User: The target is the HicA protein from Pseudomonadota: MNGAQRKTLERVLSDPVNGNIVWARIESMLKSAGYRVIEGAGASVTFEFAGRRMTLHRPHPGKEALRYRVLAVREFIETAGIKP

The starting antibody Fv is: VH: QVQLVQSGGEVKKPGASVKVSCKASGYTDTDVYISWVRQAPGQGLEWMGWIAPNFGRKNYEQKFQGRVTMTTDTSTGTAYMELRSLTSDDTAVYYCARRPIFLTPSNLDSDLEVWGQGTTVTVSS VL: DIQLTQSPDSLAVSLGERATINCKSSQSLVRPNFDYEAFAWYQQKPGQPPKLLIYWVSTRASGVPDRFSGSGSGTDFTLTISSLQAEDVAVYYCQQYSRGSYTFGGGTKVDIK

Folding the sequences together gives this model.
């Protein structure tokens, strides 16, 4: 994980919840941590670690994660783990 | 191997405060949750809250909001839990527990979550 | 606020027999968008801190014998010890660790009959 990816992780875990994080940066950060990213139908994307999965829809038409997506990613990191 | 060593037992009067320390031996700069859990004599486990110091995040159980403060000193690898306005109902063994925020294939074992030995706090008039 | 209710409060089982401990959550632990649940079991022997036994409902922590198994979903979870050994005499606690706050069950004391 590089410095920019570390900064994205810190923004995901910050309070209050940040709804202005570019979604592509969240995906890049999770990939660098060792998570698998599995493409689904349409805008669907699944993140996987050690057999545990969390599925979301990518933002469209905007680029920023809404707060509920950030909260879901946060919960996934905190309950499924991440490799730095 | 990380080990957690807690401060010694304390006897307090009602209305006082207690501050329990929890020092990690072999402490490294890792992203961790530090939880505090207490156990009254003959009773079950009660989660008090956790702190994630590298991210400025804390979460206190509602029952303890306003009475508890959890802090860390990263230079010494020590976590602190302060409980104020003590009553006899606060008599318990207080544990600290540490786990990484990140689970990896190399840390998915019994060392994943490390507990301190416990600190007995007795509140009596 | 999620509450966990364990049953029974105590259990006496003959050596080599099956012990079954139940834990009921006041709310479903199923999370939208997730295919797993953040639920754990702990073992505590007298004079010792608790030890993590099982997490993610059914995953044994390292060094935990195969006789320990976890199962369940939603509101109902079970810890099973398939063949009770003398060293398994302890109090067992369930825990939820979803949604950023943790809850322990009230505990189940397991003794040899």
């Amino acid at each position: 994980m590089n410095g920019a990816q570390r900064k994205t992780l810190e923004r995901v875990l910050s309070d209050p919840v940040n709804g202005n994080i570019v979604w592509a940066r969240i995906e890049s950060m999770l990939k660098s941590a060792g998570y698998r990213v599995i493409e689904g139908a349409g805008a669907s994307v699944t993140f996987e670690f050690a057999g545990r999965r969390m599925t979301l829809h990518r933002p469209h038409p905007g680029k920023e994660a809404l707060r509920y997506r950030v909260l879901a990613v946060r919960e996934f990191i905190e309950t499924a783990g991440i490799k730095p | 191997q990380v080990q957690l060593v807690q401060s010694g037992g304390e006897v307090k009067k009602p209305g006082a405060s207690v501050k329990v320390s929890c020092k990690a031996s072999g402490y490294t700069d890792t992203d961790v949750y530090i939880s505090w859990v207490r156990q009254a004599p003959g009773q079950g486990l009660e989660w008090m809250g956790w702190i994630a110091p590298n991210f400025g995040r804390k979460n206190y159980e509602q029952k303890f909001q306003g009475r508890v403060t959890m802090t860390t000193d990263t230079s010494t690898g020590t976590a602190y839990m302060e409980l104020r306005s003590l009553t006899s109902d606060d008599t318990a063994v207080y544990y600290c527990a540490r786990r990484p925020i990140f689970l990896t294939p190399s840390n998915l074992d019994s060392d994943l979550e490390v507990w301190g030995q416990g600190t007995t706090v007795t509140v009596s008039s | 606020d999620i509450q966990l209710t364990q049953s029974p409060d105590s259990l006496a089982v003959s050596l080599g027999e099956r012990a079954t401990i139940n834990c009921k959550s006041s709310q479903s632990l199923v999370r939208p968008n997730f295919d797993y649940e953040a639920f754990a079991w702990y073992q505590q022997k007298p004079g010792q801190p608790p030890k993590l036994l099982i997490y993610w409902v059914s995953t044994r922590a390292s060094g935990v014998p195969d006789r320990f198994s976890g199962s369940g979903s939603g509101t109902d979870f079970t810890l099973t010890i398939s063949s009770l050994q003398a060293e398994d005499v302890a109090v067992y606690y369930c825990q939820q660790y979803s949604r950023g706050s943790y809850t322990f069950g009230g505990g189940t004391k397991v003794d040899i009959k």

Where do they meet?

Model: VH covers the helix bearing Arg6 and Leu13 and reaches Glu78. VL lies along the Arg52–Thr55 strand and the helical face around Glu75, Phe76 and Thr79. Numbering is sequential along each chain, and residues without VH or VL are the target's. All structures and outcomes here are computed predictions, not measurements.

User: What does VH G56N + VH P105K do?

Model: VH Gly56 has no steady contact, and VH Pro105 packs on Phe49. The mutant ranks higher and becomes the baseline. Neither new residue holds the target, so contacts don't explain the gain.

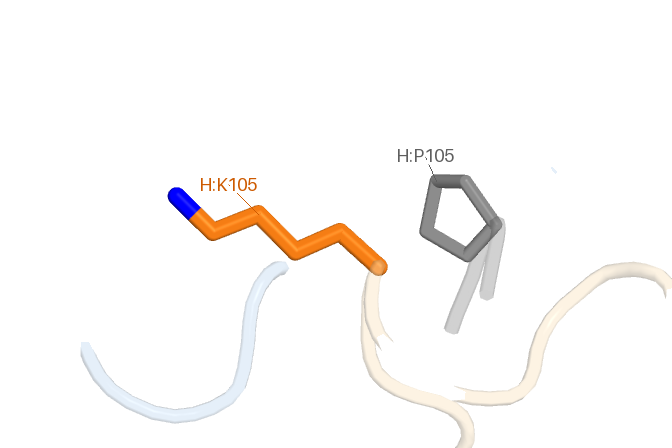
VH P105K, with no target residue near enough to draw; close-ups show old side chains gray, new ones orange and target residues blue. Here and below, any dashes link polar atoms that lie close in one sampled model; only those that persist from model to model count as bonds in the text.

User: And VH P100Y + VL D35Q?

Model: VH Pro100 grazes Ile82, while VL Asp35 forms a salt bridge and backbone hydrogen bonds with Arg53. Predicted affinity falls. VH Tyr100 finds no partner, and VL Gln35 reaches Thr55 but loses the salt bridge, a possible cost.

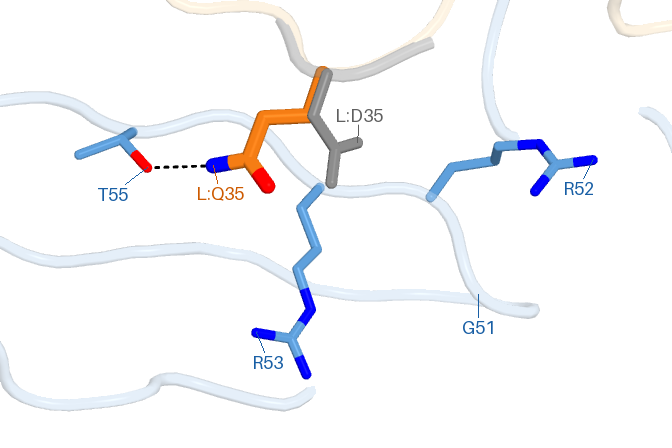
VL D35Q beside Arg52, Arg53 and Thr55.

User: What about VH Y33R + VL Q95E + VL Y97N?

Model: VH Tyr33 brushes Leu13 and Glu78, VL Gln95 brushes Pro84, and VL Tyr97 packs on Thr79 and Pro84. This scores below the baseline. VH Arg33 pairs with Glu78, but both new VL residues lose Pro84, which may outweigh that.

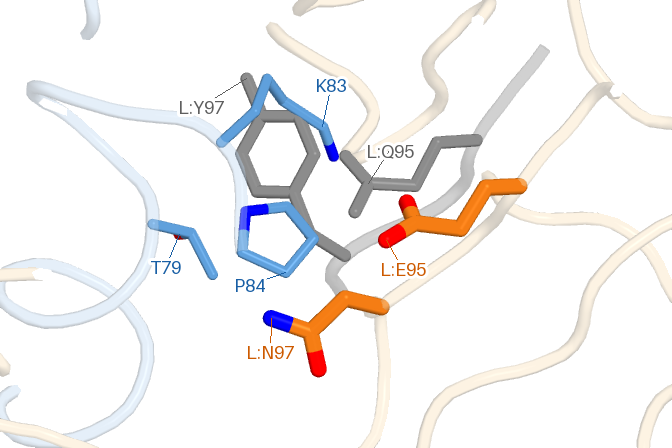
VL Y97N and VL Q95E near Thr79, Lys83 and Pro84.

User: How does VL Y36N + VL Y55F + VL Y97Q fare?

Model: VL Tyr36 packs on Arg52, Phe76, Thr79 and Ala80 and hydrogen-bonds to Thr79. VL Tyr55 rests on Lys83, and VL Tyr97 on Thr79 and Pro84. The ranking is about level. The pose shifts and VL Phe55 loses contact, but new hydrogen bonds may compensate: VL Asn36 to Gly51 and Arg52, and VL Gln97 to Gly81.

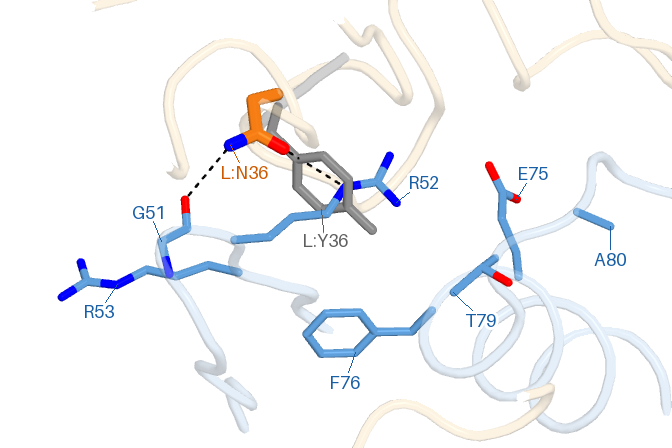
VL Y36N among Gly51, Arg52, Phe76 and Thr79.

User: VL Y36F + VL Y97K + VL G100S?

Model: Both VL tyrosines contact Thr79, and VL Gly100 skims Glu78. Predicted affinity falls sharply. VL Phe36 keeps the packing but lacks the hydrogen-bonding hydroxyl, VL Lys97 barely reaches Thr79, and VL Ser100 changes little. A weaker hold on Thr79 may be responsible.

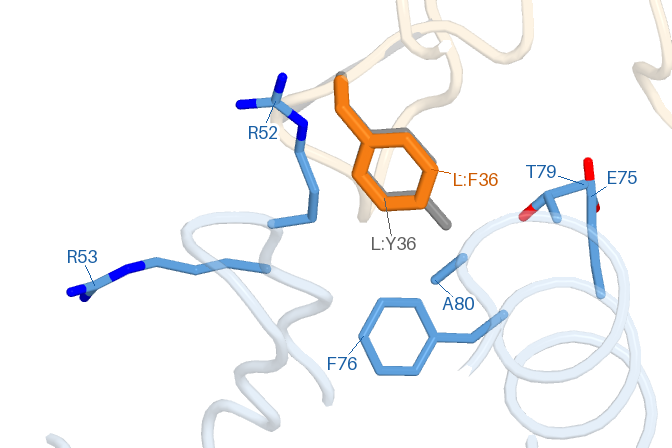
VL Y36F beside Arg52, Phe76, Thr79 and Ala80.

User: What happens with VH D31Q + VL Y36H?

Model: VH Asp31 pairs with Arg6, and VL Tyr36 spans strand and helix. The mutant ranks far lower. Neutral VH Gln31 only brushes Leu9 and Glu10, while VL His36 retains just Arg52. Either loss could matter.

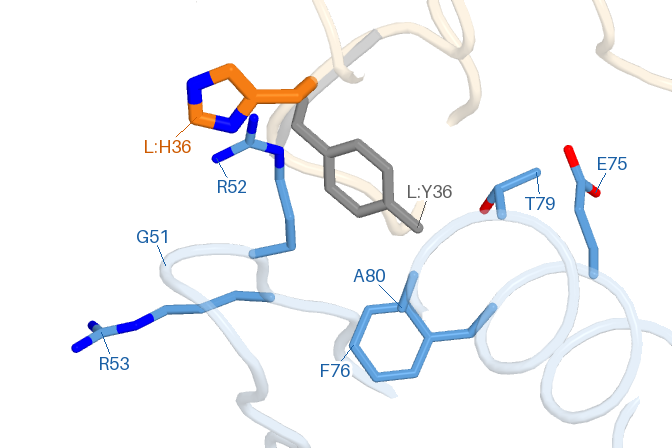
VL Y36H near Arg52, Phe76 and Thr79.

User: And VH F102L + VL R31S + VL D35E?

Model: VH Phe102 packs on Met1, Leu9, Ala33, Tyr35 and Ile77. VL Arg31 pairs with Glu75, and VL Asp35 with Arg53. This scores far below the baseline. The smaller VH Leu102 misses Met1 and Leu9, and both salt bridges vanish. VL Glu35 keeps the charge yet only packs on Arg53, suggesting that length matters too.

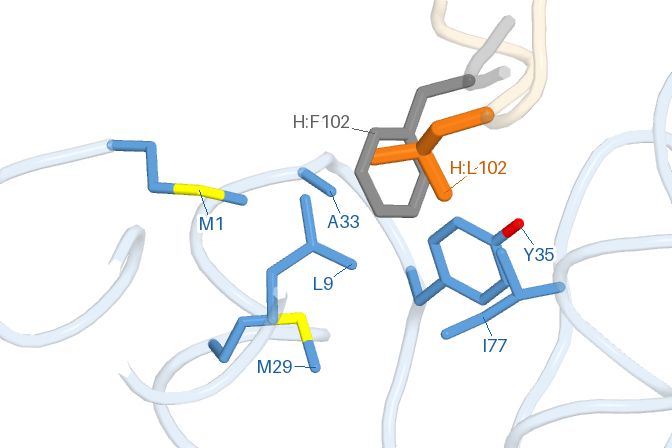
VH F102L among Met1, Leu9, Ala33, Tyr35 and Ile77.

User: What about VL R31M + VL S98R?

Model: VL Arg31 packs and pairs with Glu75, while VL Ser98 grazes Glu75 and Thr79. It ranks lower. VL Met31 preserves the packing without the charge, and VL Arg98 supplies no replacement salt bridge, so Glu75 probably needs a well-placed positive partner.

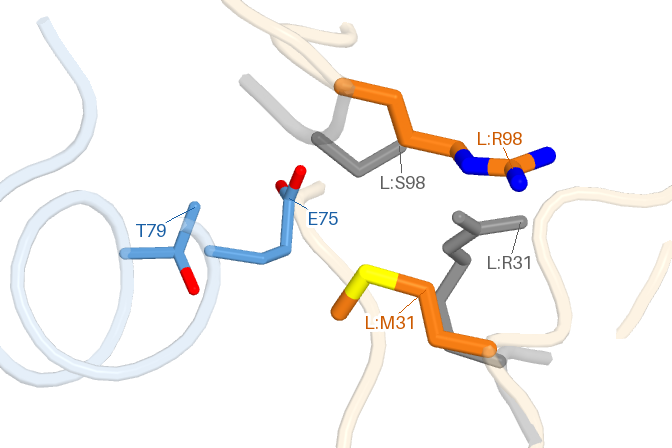
VL R31M and VL S98R near Glu75 and Thr79.

User: VH D31Y + VL N33G + VL F34L?

Model: VH Asp31 pairs with Arg6, VL Asn33 hydrogen-bonds to Thr55's backbone, and VL Phe34 packs on Met54, Ala72, Glu75 and Phe76. Predicted affinity falls steeply. VH Tyr31 reaches Leu9 and Glu10 but gives up the salt bridge. VL Gly33 keeps only the backbone-to-backbone bond, and VL Leu34 misses Ala72. These losses may add up.

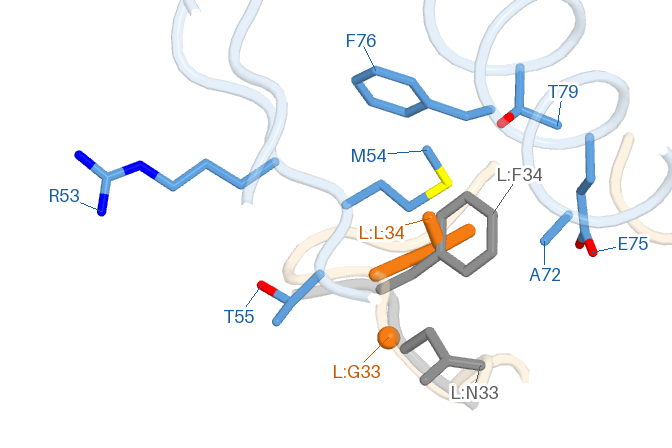
VL F34L and VL N33G beside Met54, Thr55, Ala72 and Phe76.

User: How about VH N54G + VL N33Y?

Model: VH Asn54 skims Arg6, and VL Asn33 bonds to Thr55 through both backbone and side chain. The mutant scores about even. VH Gly54 still skims Arg6. VL Tyr33 keeps the backbone bond and packs on Leu56, Tyr68 and Ala72, perhaps offsetting the lost side-chain bond.

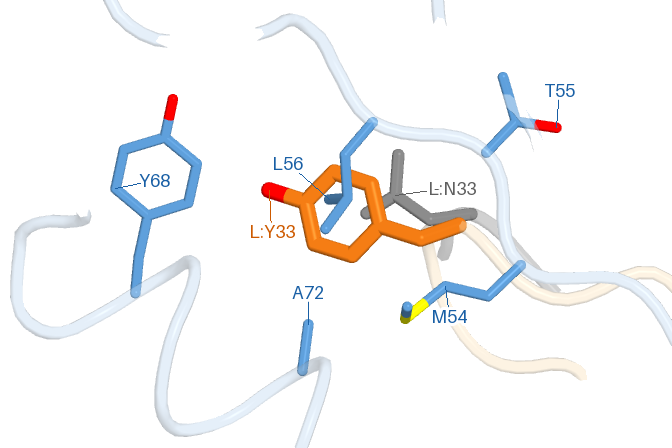
VL N33Y near Thr55, Leu56, Tyr68 and Ala72.

User: What does VH R57L + VL F34P do?

Model: VH Arg57 hydrogen-bonds to Leu13's backbone and pairs with Glu78, despite the like-charged Arg74 nearby. VL Phe34 sits against Met54 and Phe76. This ranks far lower. No reliable pose emerges, so new contacts are unknown. Leucine cannot form the salt bridge, and proline may distort the VL loop.

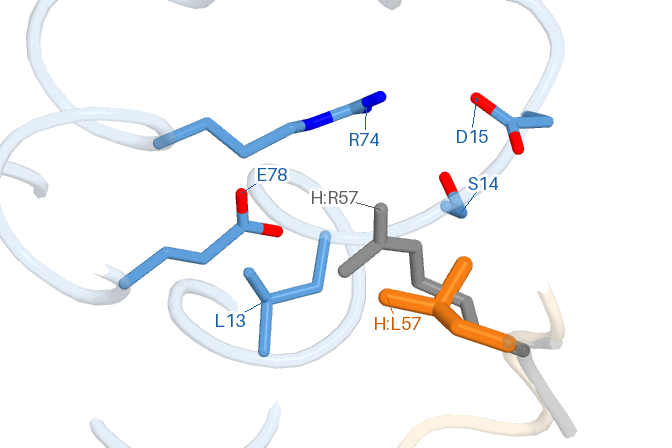
VH R57L laid onto the baseline's pose, near Leu13, Asp15, Arg74 and Glu78.

User: And VH L108V + VL T59L?

Model: VH Leu108 packs on Phe49, and VL Thr59 hydrogen-bonds to Arg52. The score drops below the baseline's. VH Val108 seems too short to reach Phe49, and VL Leu59 has no hydroxyl for Arg52.

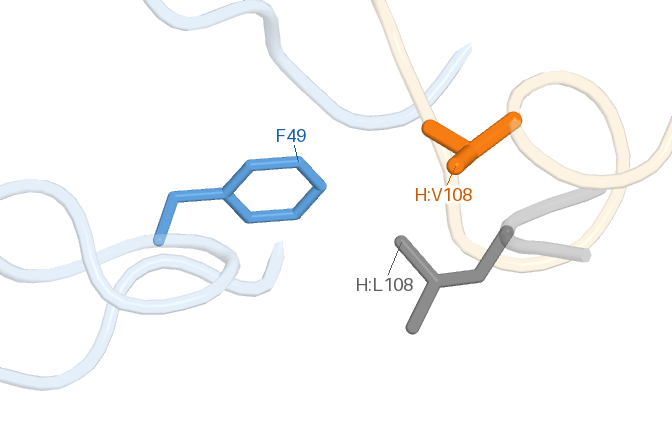
VH L108V beside Phe49.

User: VL W56F + VL R99Y?

Model: VL Trp56 packs on Ala50, Arg52 and Ala80 and hydrogen-bonds to Thr79's backbone, while VL Arg99 grazes Glu75. Predicted affinity is essentially unchanged. VL Phe56 loses that bond but packs on Arg52, Thr79 and Ala80, so an aromatic ring may suffice. VL Tyr99 stays marginal.

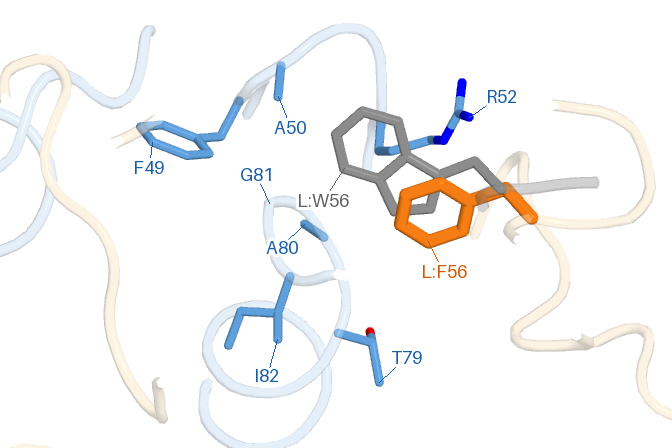
VL W56F among Ala50, Arg52, Thr79 and Ala80.

User: What about VH L112K + VH E113Y?

Model: VH Leu112 has no steady contact, and VH Glu113 packs on Pro84. Predicted affinity rises, making this the baseline. VH Lys112 stays off the target and VH Tyr113 still meets Pro84, so the effect may be indirect. Elsewhere, VH Thr104 gains Ala33 and VH Arg57 moves toward Ser14 and Asp15, though that move also occurs in lower-ranking mutants.

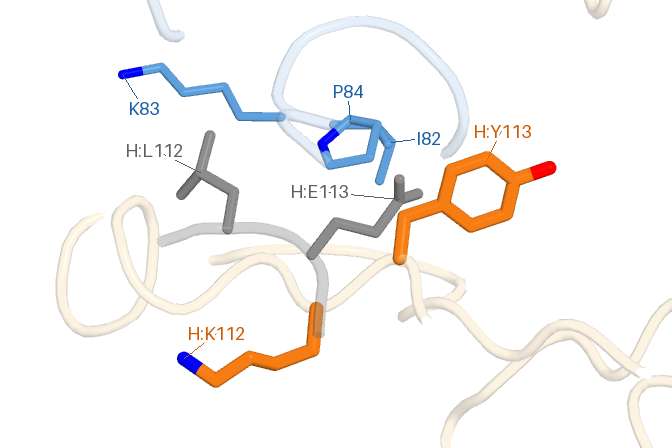
VH E113Y and VH L112K near Ile82, Lys83 and Pro84.

User: How does VH D111S + VL Y36S fare?

Model: VH Asp111 packs on Lys83 and hydrogen-bonds to its backbone, while VL Tyr36 holds Arg52 and the Thr79 helix. The mutant ranks lower. The pose shifts, VH Ser111 loses Lys83, and VL Ser36 trades the helix for hydrogen bonds to Arg52. VL Asn36 makes a similar trade in a level-scoring mutant, so losing Lys83 may contribute.

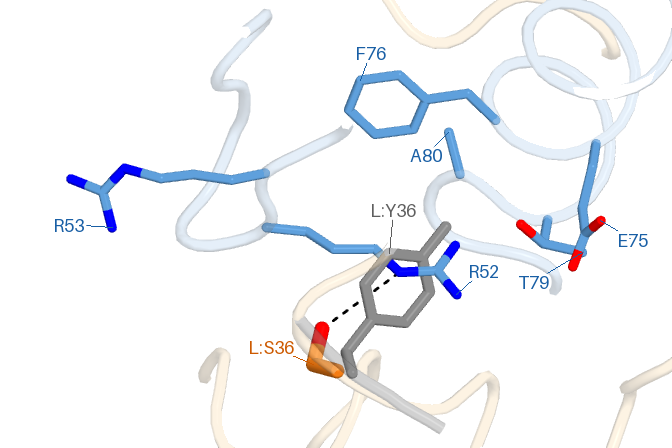
VL Y36S near Arg52, Phe76 and Thr79.

User: And VH Y33R + VH N107S + VH Y113D?

Model: In this baseline, VH Tyr33 packs on and hydrogen-bonds to Glu78, VH Asn107 has no steady contact, and VH Tyr113 rests on Pro84. The mutant scores above the baseline and replaces it. VH Arg33 forms a salt bridge with Glu78, while VH Ser107 and VH Asp113 make no lasting contact. The bridge may help, but it also appears in the lower-ranking mutant with VL Q95E + VL Y97N, so credit is uncertain.

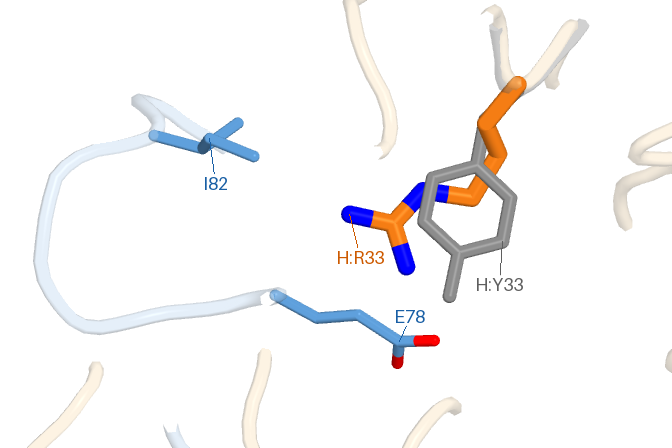
VH Y33R near Glu78 and Ile82.

User: Which design is best overall?

Model: That mutant, which ranks far higher than the start and has a confidently predicted interface. VL is unchanged, and VH carries Y33R + G56N + P105K + N107S + L112K + E113D.

Its sequence is: VH: QVQLVQSGGEVKKPGASVKVSCKASGYTDTDVRISWVRQAPGQGLEWMGWIAPNFNRKNYEQKFQGRVTMTTDTSTGTAYMELRSLTSDDTAVYYCARRPIFLTKSSLDSDKDVWGQGTTVTVSS VL: DIQLTQSPDSLAVSLGERATINCKSSQSLVRPNFDYEAFAWYQQKPGQPPKLLIYWVSTRASGVPDRFSGSGSGTDFTLTISSLQAEDVAVYYCQQYSRGSYTFGGGTKVDIK

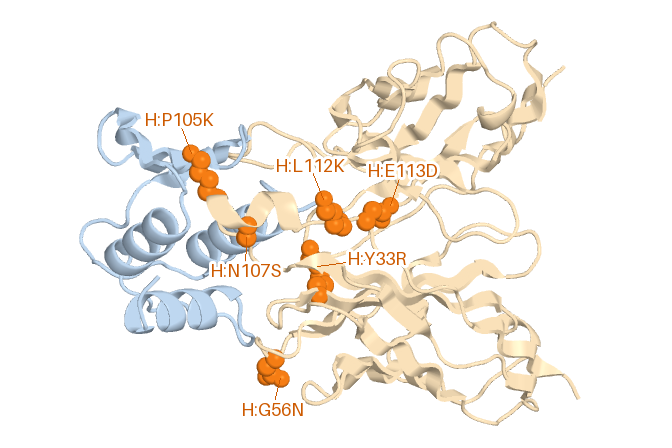
The final complex, with the target pale blue, the binder pale orange and side chains that differ from the start as orange spheres.

User: What does this target want from a binder?

Model: Mutations come in groups, so single-position lessons are inferences. The predictions favor matched charges: VH Asp31 for Arg6, VL Arg31 for Glu75, and VH Arg33 and VH Arg57 for Glu78. VL Asp35 suits Arg53, though the final design keeps only its hydrogen bonds and packing.

They also favor large hydrophobic side chains: VH Phe102 against Leu9 and Ile77, VH Leu108 against Phe49, and VL Phe34 against Met54 and Phe76. VL Tyr36 offers both a ring and a hydroxyl to Thr79, and VH Asp111 holds Lys83. There appears to be room for tyrosine at VL 33 and phenylalanine at VL 56.

Avoid neutralizing those charges, shrinking those hydrophobic residues, or removing VL Tyr36's hydrogen bond without a replacement. The predicted gains all come from changing VH, largely at positions with little direct contact, while leaving the VL contact loops intact.